# Substitutions in a minibinder against a Roseomonas tail fiber protein

The target is a tail fiber protein from Roseomonas genomospecies 6, possibly a single domain of it.

Target sequence: MHELMGMVKLFALEFAPSGWLPCDGRKLDVKTYEALFQVLGTTYGGDGKDNFALPDLRSKQPGPSARYCIFADTGGSTEWAAR

Starting binder sequence: SEKERDKLIDEIVELAKKLAEKTIKERPEYAQAAKDALEMTKEFAEKLKKNKIPEGFVEEIYDVYKEAFEEGDYGVFFMLKHN

The predicted pose of the binder on its target:
């Protein structure tokens, strides 16, 4: 499986797997998640200086035990998303 | 070349369509999730073209969709900021 920054996947898990975050609209610190910020910017919210938001995809999940997660491993490459 | 890159982006959308069609036929309880993923993929494909994403990264994204199709992973797509 190729995990790329910005990839979203539907998981039938109680928790997001290591390296992934649930797409629940949460705000993230730009300095901590700089790579993901390069991919998403402020498309889903945030001030773009201190924080940005993930998409909120909870209304689209097909059941209570499935959730969309976005790959957010801070060591990942973002060159594919650059300009 | 840009022509080859755009053709590969079109192939990504075609894989996503085939995956959605397969999911709707075989797993109708997930039909809406498959349709949502396809629509997200179409939006993503337009952003790949507008952002002039290099062919090498488009090839990596294609490999993700090829594996998703082979595994029946109907809930895979990408998020990218608007250019």
């Amino acid at each position: 499986m190729h995990e790329l920054m910005g990839m979203v996947k539907l998981f039938a898990l109680e928790f997001a797997p290591s390296g992934w975050l649930p797409c629940d609209g949460r705000k993230l610190d730009v300095k901590t998640y700089e790579a993901l910020f390069q991919v998403l910017g402020t498309t889903y919210g945030g001030d773009g200086k201190d924080n940005f938001a993930l998409p909120d995809l909870r209304s689209k999940q097909p059941g209570p035990s499935a959730r969309y997660c976005i790959f957010a491993d801070t060591g990942g490459s973002t060159e594919w998303a650059a300009r | 070349s840009e022509k080859e890159r755009d053709k590969l982006i079109d192939e990504i959308v075609e894989l996503a369509k085939k995956l959605a069609e397969k999911t709707i036929k075989e797993r109708p309880e997930y039909a809406q999730a498959a349709k949502d993923a396809l629509e997200m993929t179409k939006e993503f494909a337009e952003k790949l073209k507008k952002n002039k994403i290099p062919e090498g990264f488009v090839e990596e994204i294609y490999d993700v969709y090829k594996e998703a199709f082979e595994e029946g992973d109907y809930g895979v797509f990408f998020m990218l900021k608007h250019n």

All structures and binding outcomes here come from computational prediction, and none from measurement.

## Tyr30 to Trp

Changing the binder's loop residue Tyr30 to Trp decreases predicted affinity relative to the starting design, the first parent. Tyrosine rests on the target's Pro62, while tryptophan also reaches Leu10, Ala12 and Ala66. However, the backbone hydrogen bond to target Leu10 shifts from binder Gly75 to Tyr74, and binder Phe77 leaves target Leu57. The larger ring may gain its contacts at its neighbours' expense.

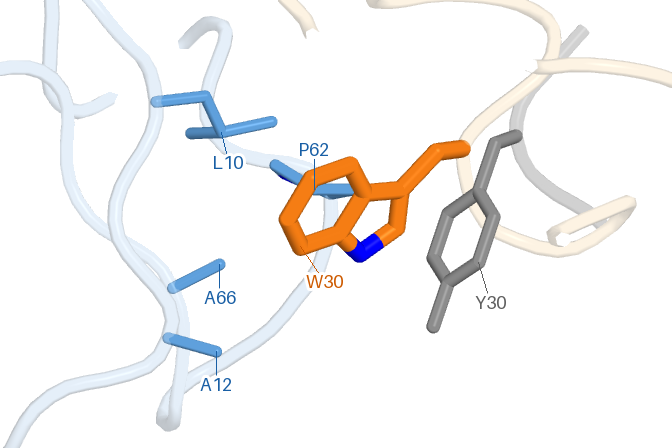
Tyr30 to Trp, with the old side chain gray, the new one orange, and target Leu10, Ala12, Pro62 and Ala66 blue. The close-ups each come from a single predicted structure, whose polar contacts are dashed; only those that persist from model to model count as bonds in the text.

## Leu48 to Val

In the binder's second helix, Leu48 to Val is predicted to be harmless. Leucine lies against the target's Trp80, whereas the shorter valine makes no lasting target contact, so this packing appears dispensable. The parent stays.

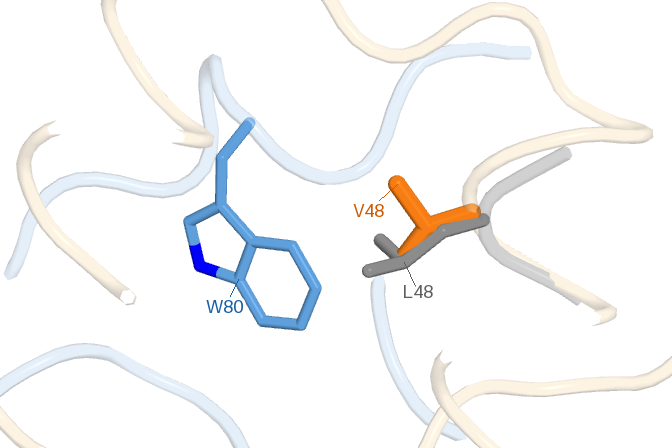
Leu48 to Val beside target Trp80.

## Met79 to Leu

Predicted affinity increases with Met79 to Leu, just past the binder's strand. Both residues form a backbone hydrogen bond with target Gly6 and pack against Tyr44 and Pro55. Leucine gives up target Leu57 but adds Val8 and Leu40, suggesting that a branched side chain fits this hydrophobic pocket better than flexible methionine. This candidate becomes the parent.

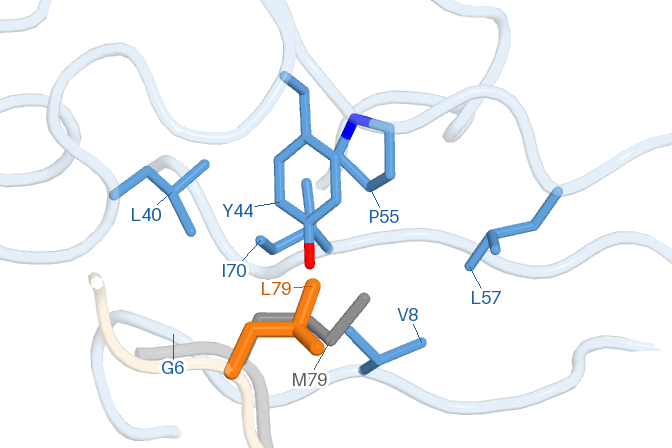
Met79 to Leu among target Gly6, Val8, Leu40, Tyr44, Pro55, Leu57 and Ile70.

## Glu60 to Gln and Lys81 to Pro

Together, Glu60 to Gln in the third helix and Lys81 to Pro in the tail are expected to hurt greatly. Glutamate hydrogen-bonds to target His2, while glutamine only grazes Leu4. Lysine hydrogen-bonds to the backbones of target Gln38 and Val39 and packs on Val39 and Leu40; proline, lacking a backbone NH, lies on target Trp80 instead, and binder His82 takes over the Val39 bond. Either substitution could be responsible.

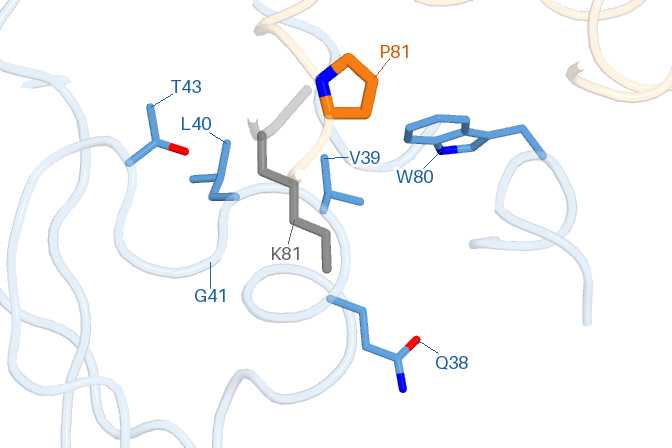
Lys81 to Pro near target Gln38, Val39, Leu40 and Trp80.

## Phe77 to Glu

With Phe77 to Glu in its strand, the binder is far less likely to bind, by the model. Phenylalanine pairs with the backbone of target Val8 and packs against Val8 and Tyr68. The candidate has no reliably placed complex, so its contacts are unknown, but burying a charge on this hydrophobic surface is probably costly.

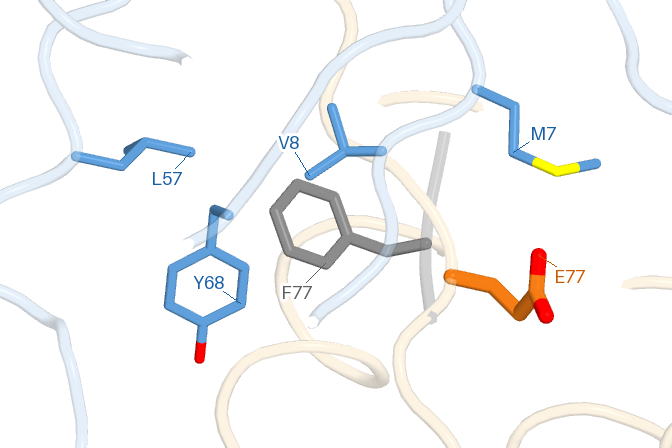
Phe77 to Glu near target Met7, Val8, Leu57 and Tyr68.

## Phe77 to Asn

Phe77 to Asn sharply decreases predicted affinity. Asparagine keeps both the backbone bond and the packing with target Val8, but misses Tyr68. Binder Gly75 and Lys81 also lose their hydrogen bonds to target Leu10 and Gln38, respectively. A small polar group seems a poor replacement for the ring.

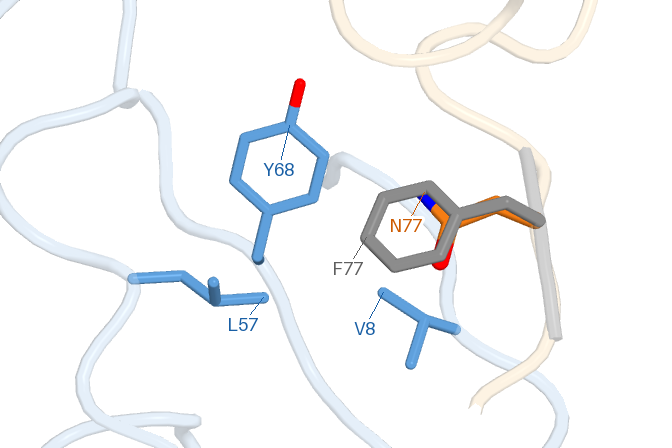
Phe77 to Asn near target Val8, Leu57 and Tyr68.

## Leu80 to Val

In the binder's tail, Leu80 to Val is predicted to be very harmful. Leucine touches target Val39 and Trp80, and valine keeps only Trp80. Binder Leu79 also leaves target Leu40, and Gly75 loses its bond to target Leu10. A short side chain branching close to the backbone may unsettle this whole segment.

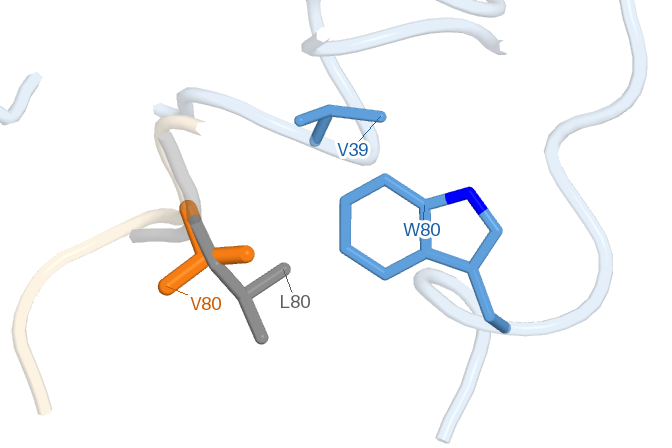
Leu80 to Val with target Val39 and Trp80.

## Phe77 to Ser

Phe77 to Ser is expected to hurt. Serine preserves the backbone bond to target Val8 but packs on neither Val8 nor Tyr68, and binder Leu79 loses target Leu40. Backbone pairing alone therefore seems insufficient here. The contacts do not explain why the penalty is milder than with asparagine.

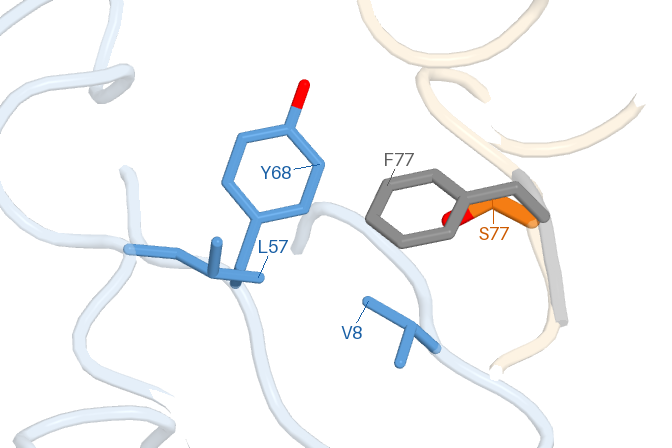
Phe77 to Ser near target Val8, Leu57 and Tyr68.

## Asp36 to Ala

Predicted affinity decreases steeply with Asp36 to Ala in the second helix. Aspartate only brushes the target's Lys60, and alanine has no persistent target contact. Lost charge attraction may contribute, but so faint a contact does not readily explain so large an effect.

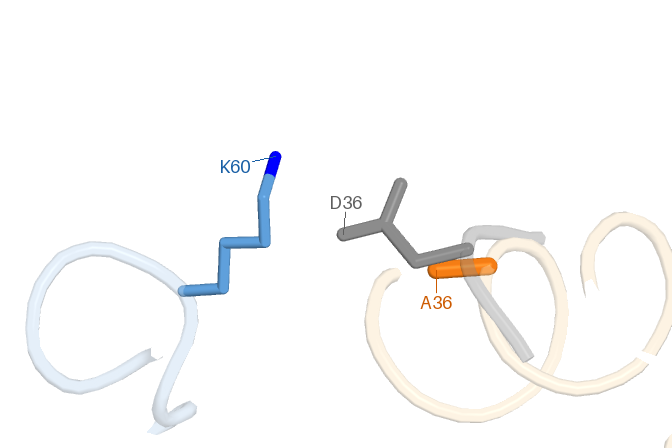
Asp36 to Ala near target Lys60.

## Gly75 to Tyr

Gly75 to Tyr, in the loop before the strand, makes the binder much less likely to bind, by the model. Tyrosine retains glycine's backbone bond to target Leu10 and adds packing against it, while binder Tyr74 loses its own packing there. The position may have too little room for a ring.

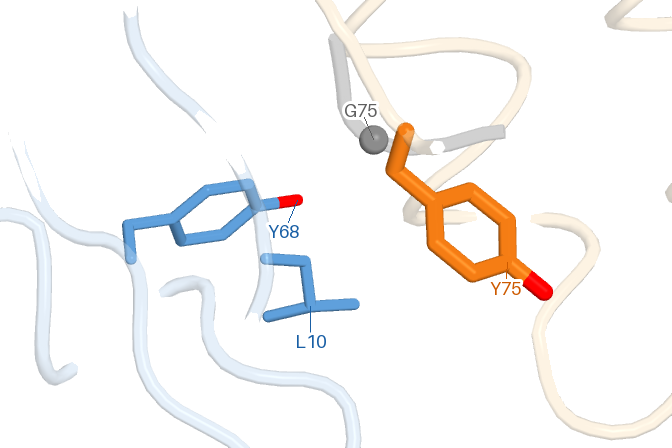
Gly75 to Tyr near target Leu10 and Tyr68.

## Phe57 to Trp and Phe77 to Tyr

Combining Phe57 to Trp with Phe77 to Tyr leaves predicted affinity about the same. In the third helix, tryptophan keeps the contact with target Trp80 and adds target Glu79. Tyrosine reproduces phenylalanine's contacts with target Val8 and Tyr68, consistent with a need for an aromatic ring, although it is not tested alone. Neither substitution is carried forward.

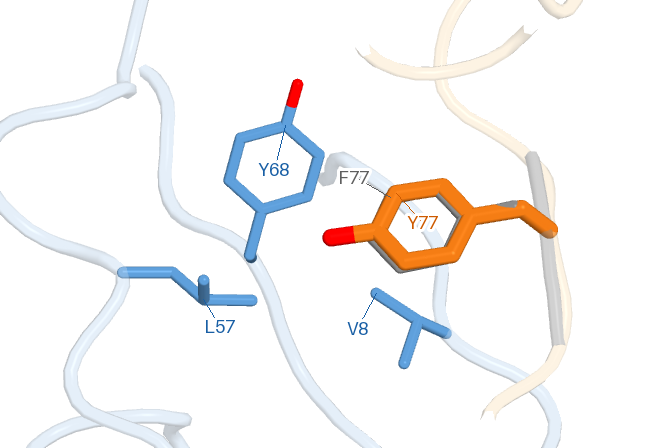
Phe77 to Tyr near target Val8, Leu57 and Tyr68.

## His82 to Val

Near the binder's C-terminus, His82 to Val is predicted to be harmless. Both side chains merely skim target Thr43, so the position seems peripheral. The parent keeps histidine.

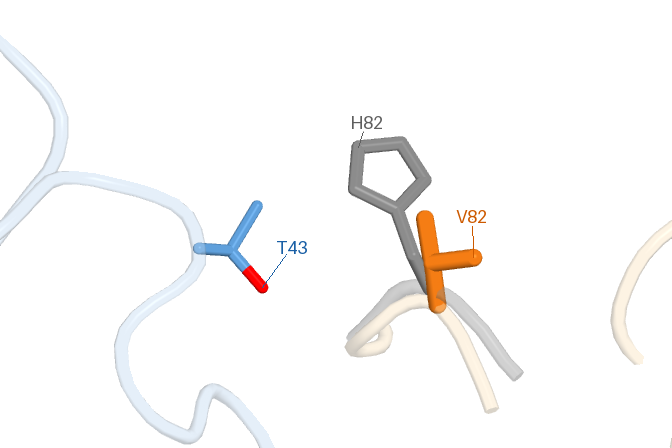
His82 to Val beside target Thr43.

## Leu80 to Tyr

Leu80 to Tyr is expected neither to help nor to hurt, and is not adopted. Tyrosine stays on target Trp80 and exchanges target Val39 for Ala81. Losing Val39 is therefore unlikely to explain the valine result by itself; sufficient bulk or a compatible backbone shape may matter more.

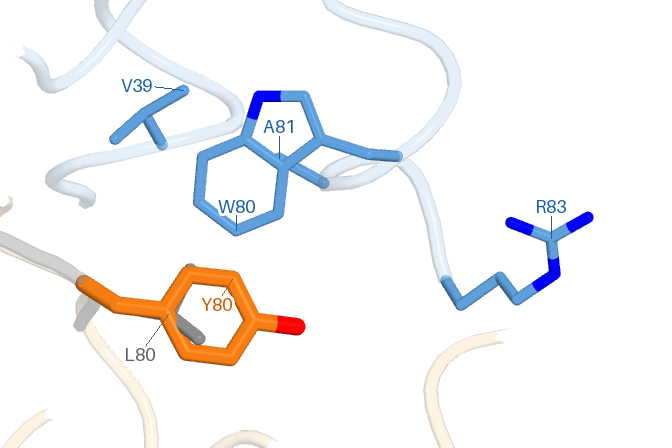
Leu80 to Tyr near target Val39, Trp80, Ala81 and Arg83.

## Asn51 to Lys

Asn51 to Lys, in the loop after the second helix, is predicted to be helpful. Asparagine has no regular target contact, and lysine only glances off the target's Arg83, which carries the same charge. The contacts leave the gain unexplained. This candidate is the new parent.

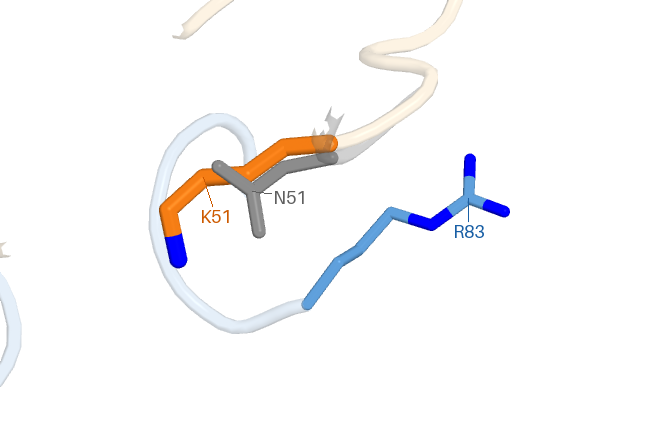
Asn51 to Lys near target Arg83.

## Arg27 to Asn and Gly75 to Ala

The paired loop substitutions Arg27 to Asn and Gly75 to Ala increase predicted affinity. Position 27 has no consistent target contact before or after, and alanine keeps the backbone bond to target Leu10. Binder Tyr30 gains target Leu10 and Val76 gains target Met7, while binder Ala33 leaves target Pro62. A methyl group might stiffen the loop without tyrosine's crowding, but neither substitution can be credited separately. Both enter the parent.

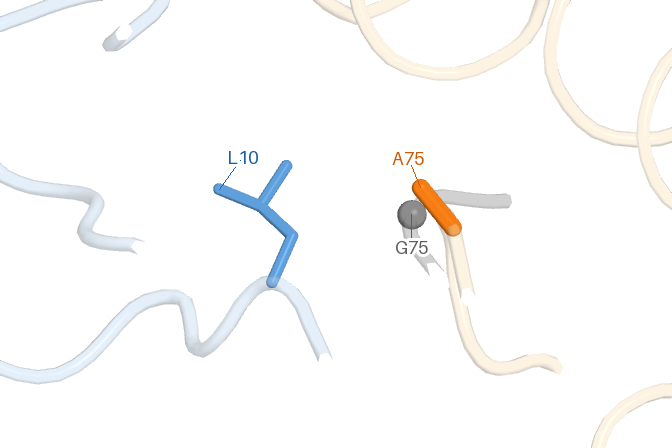
Gly75 to Ala beside target Leu10.

## Glu29 to Gln

Predicted affinity is essentially unchanged by Glu29 to Gln. This loop position makes only marginal contact with target Pro62 in either form, so its charge appears unimportant. Glutamate is retained.

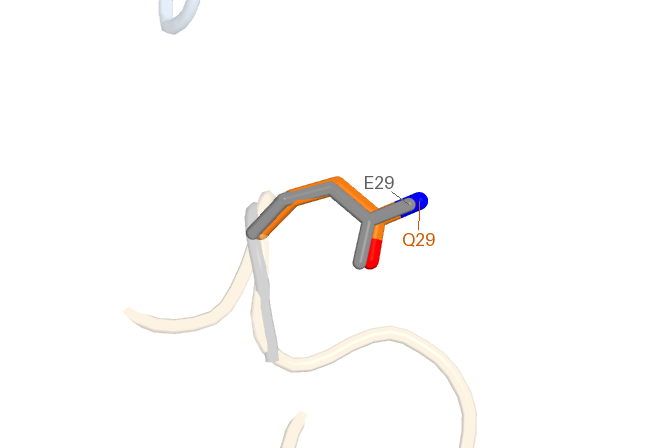
Glu29 to Gln, with no target residue close enough to be drawn.

## Leu48 to Trp and Asp63 to Gln

Leu48 to Trp with Asp63 to Gln is predicted to be strongly harmful. In the third helix, glutamine packs on target His2 as aspartate does. Tryptophan loses leucine's contact with target Trp80, and binder Phe44 loses that partner too. Since valine at position 48 sheds the same contact harmlessly, disruption by the bulky ring is a more plausible cause, though the lost charge at position 63 could also matter.

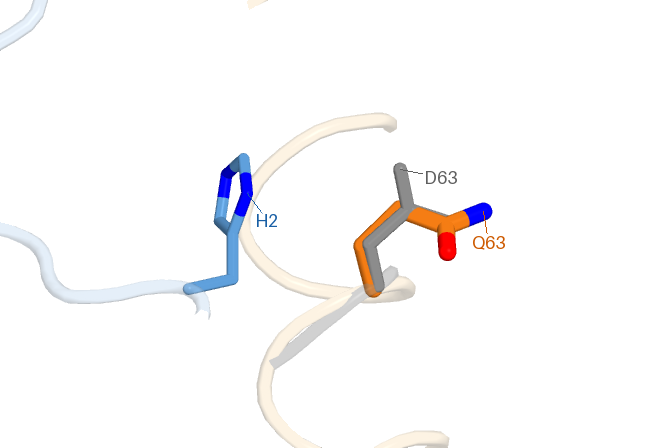
Asp63 to Gln beside target His2.

## What the target wants from a binder

The best design carries Arg27 to Asn, Asn51 to Lys, Gly75 to Ala and Met79 to Leu. Its predicted affinity is far above that of the starting design, and its interface is modelled with confidence.

Final binder sequence: SEKERDKLIDEIVELAKKLAEKTIKENPEYAQAAKDALEMTKEFAEKLKKKKIPEGFVEEIYDVYKEAFEEGDYAVFFLLKHN

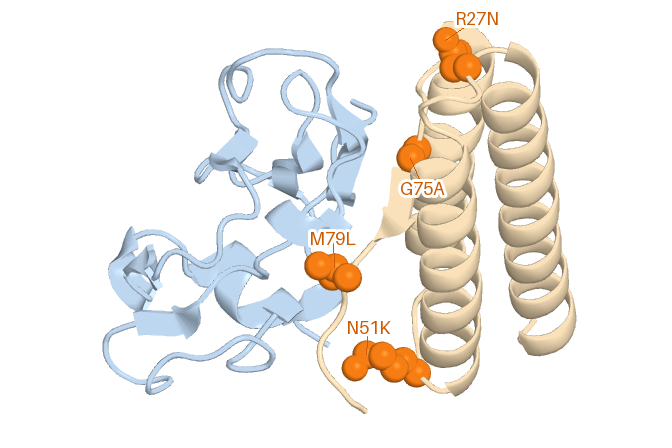
The final complex, with the target pale blue, the binder pale orange and the substituted side chains as orange spheres.

The predictions favor a binder whose residues 75, 77, 79 and 81 form backbone hydrogen bonds with target Leu10, Val8, Gly6 and Val39, respectively. Along this segment they favor a small residue at 75, an aromatic ring at 77 against target Val8 and Tyr68, leucine at 79 in the hydrophobic pocket, and leucine or tyrosine at 80. Around it, binder Phe44, Phe57 and Phe78 pack on target Trp80, Val64 covers target His2, Leu4 and Met7, and Asp73 forms a salt bridge with target Lys9, though none of these is varied alone. Asp36 and Lys51 are also favored, for unclear reasons.

The predictions argue against small polar or charged residues at binder position 77, valine at 80, tyrosine at 75 and tryptophan at 30. Proline at 81 and tryptophan at 48 are suspect, but each is tested only alongside another substitution.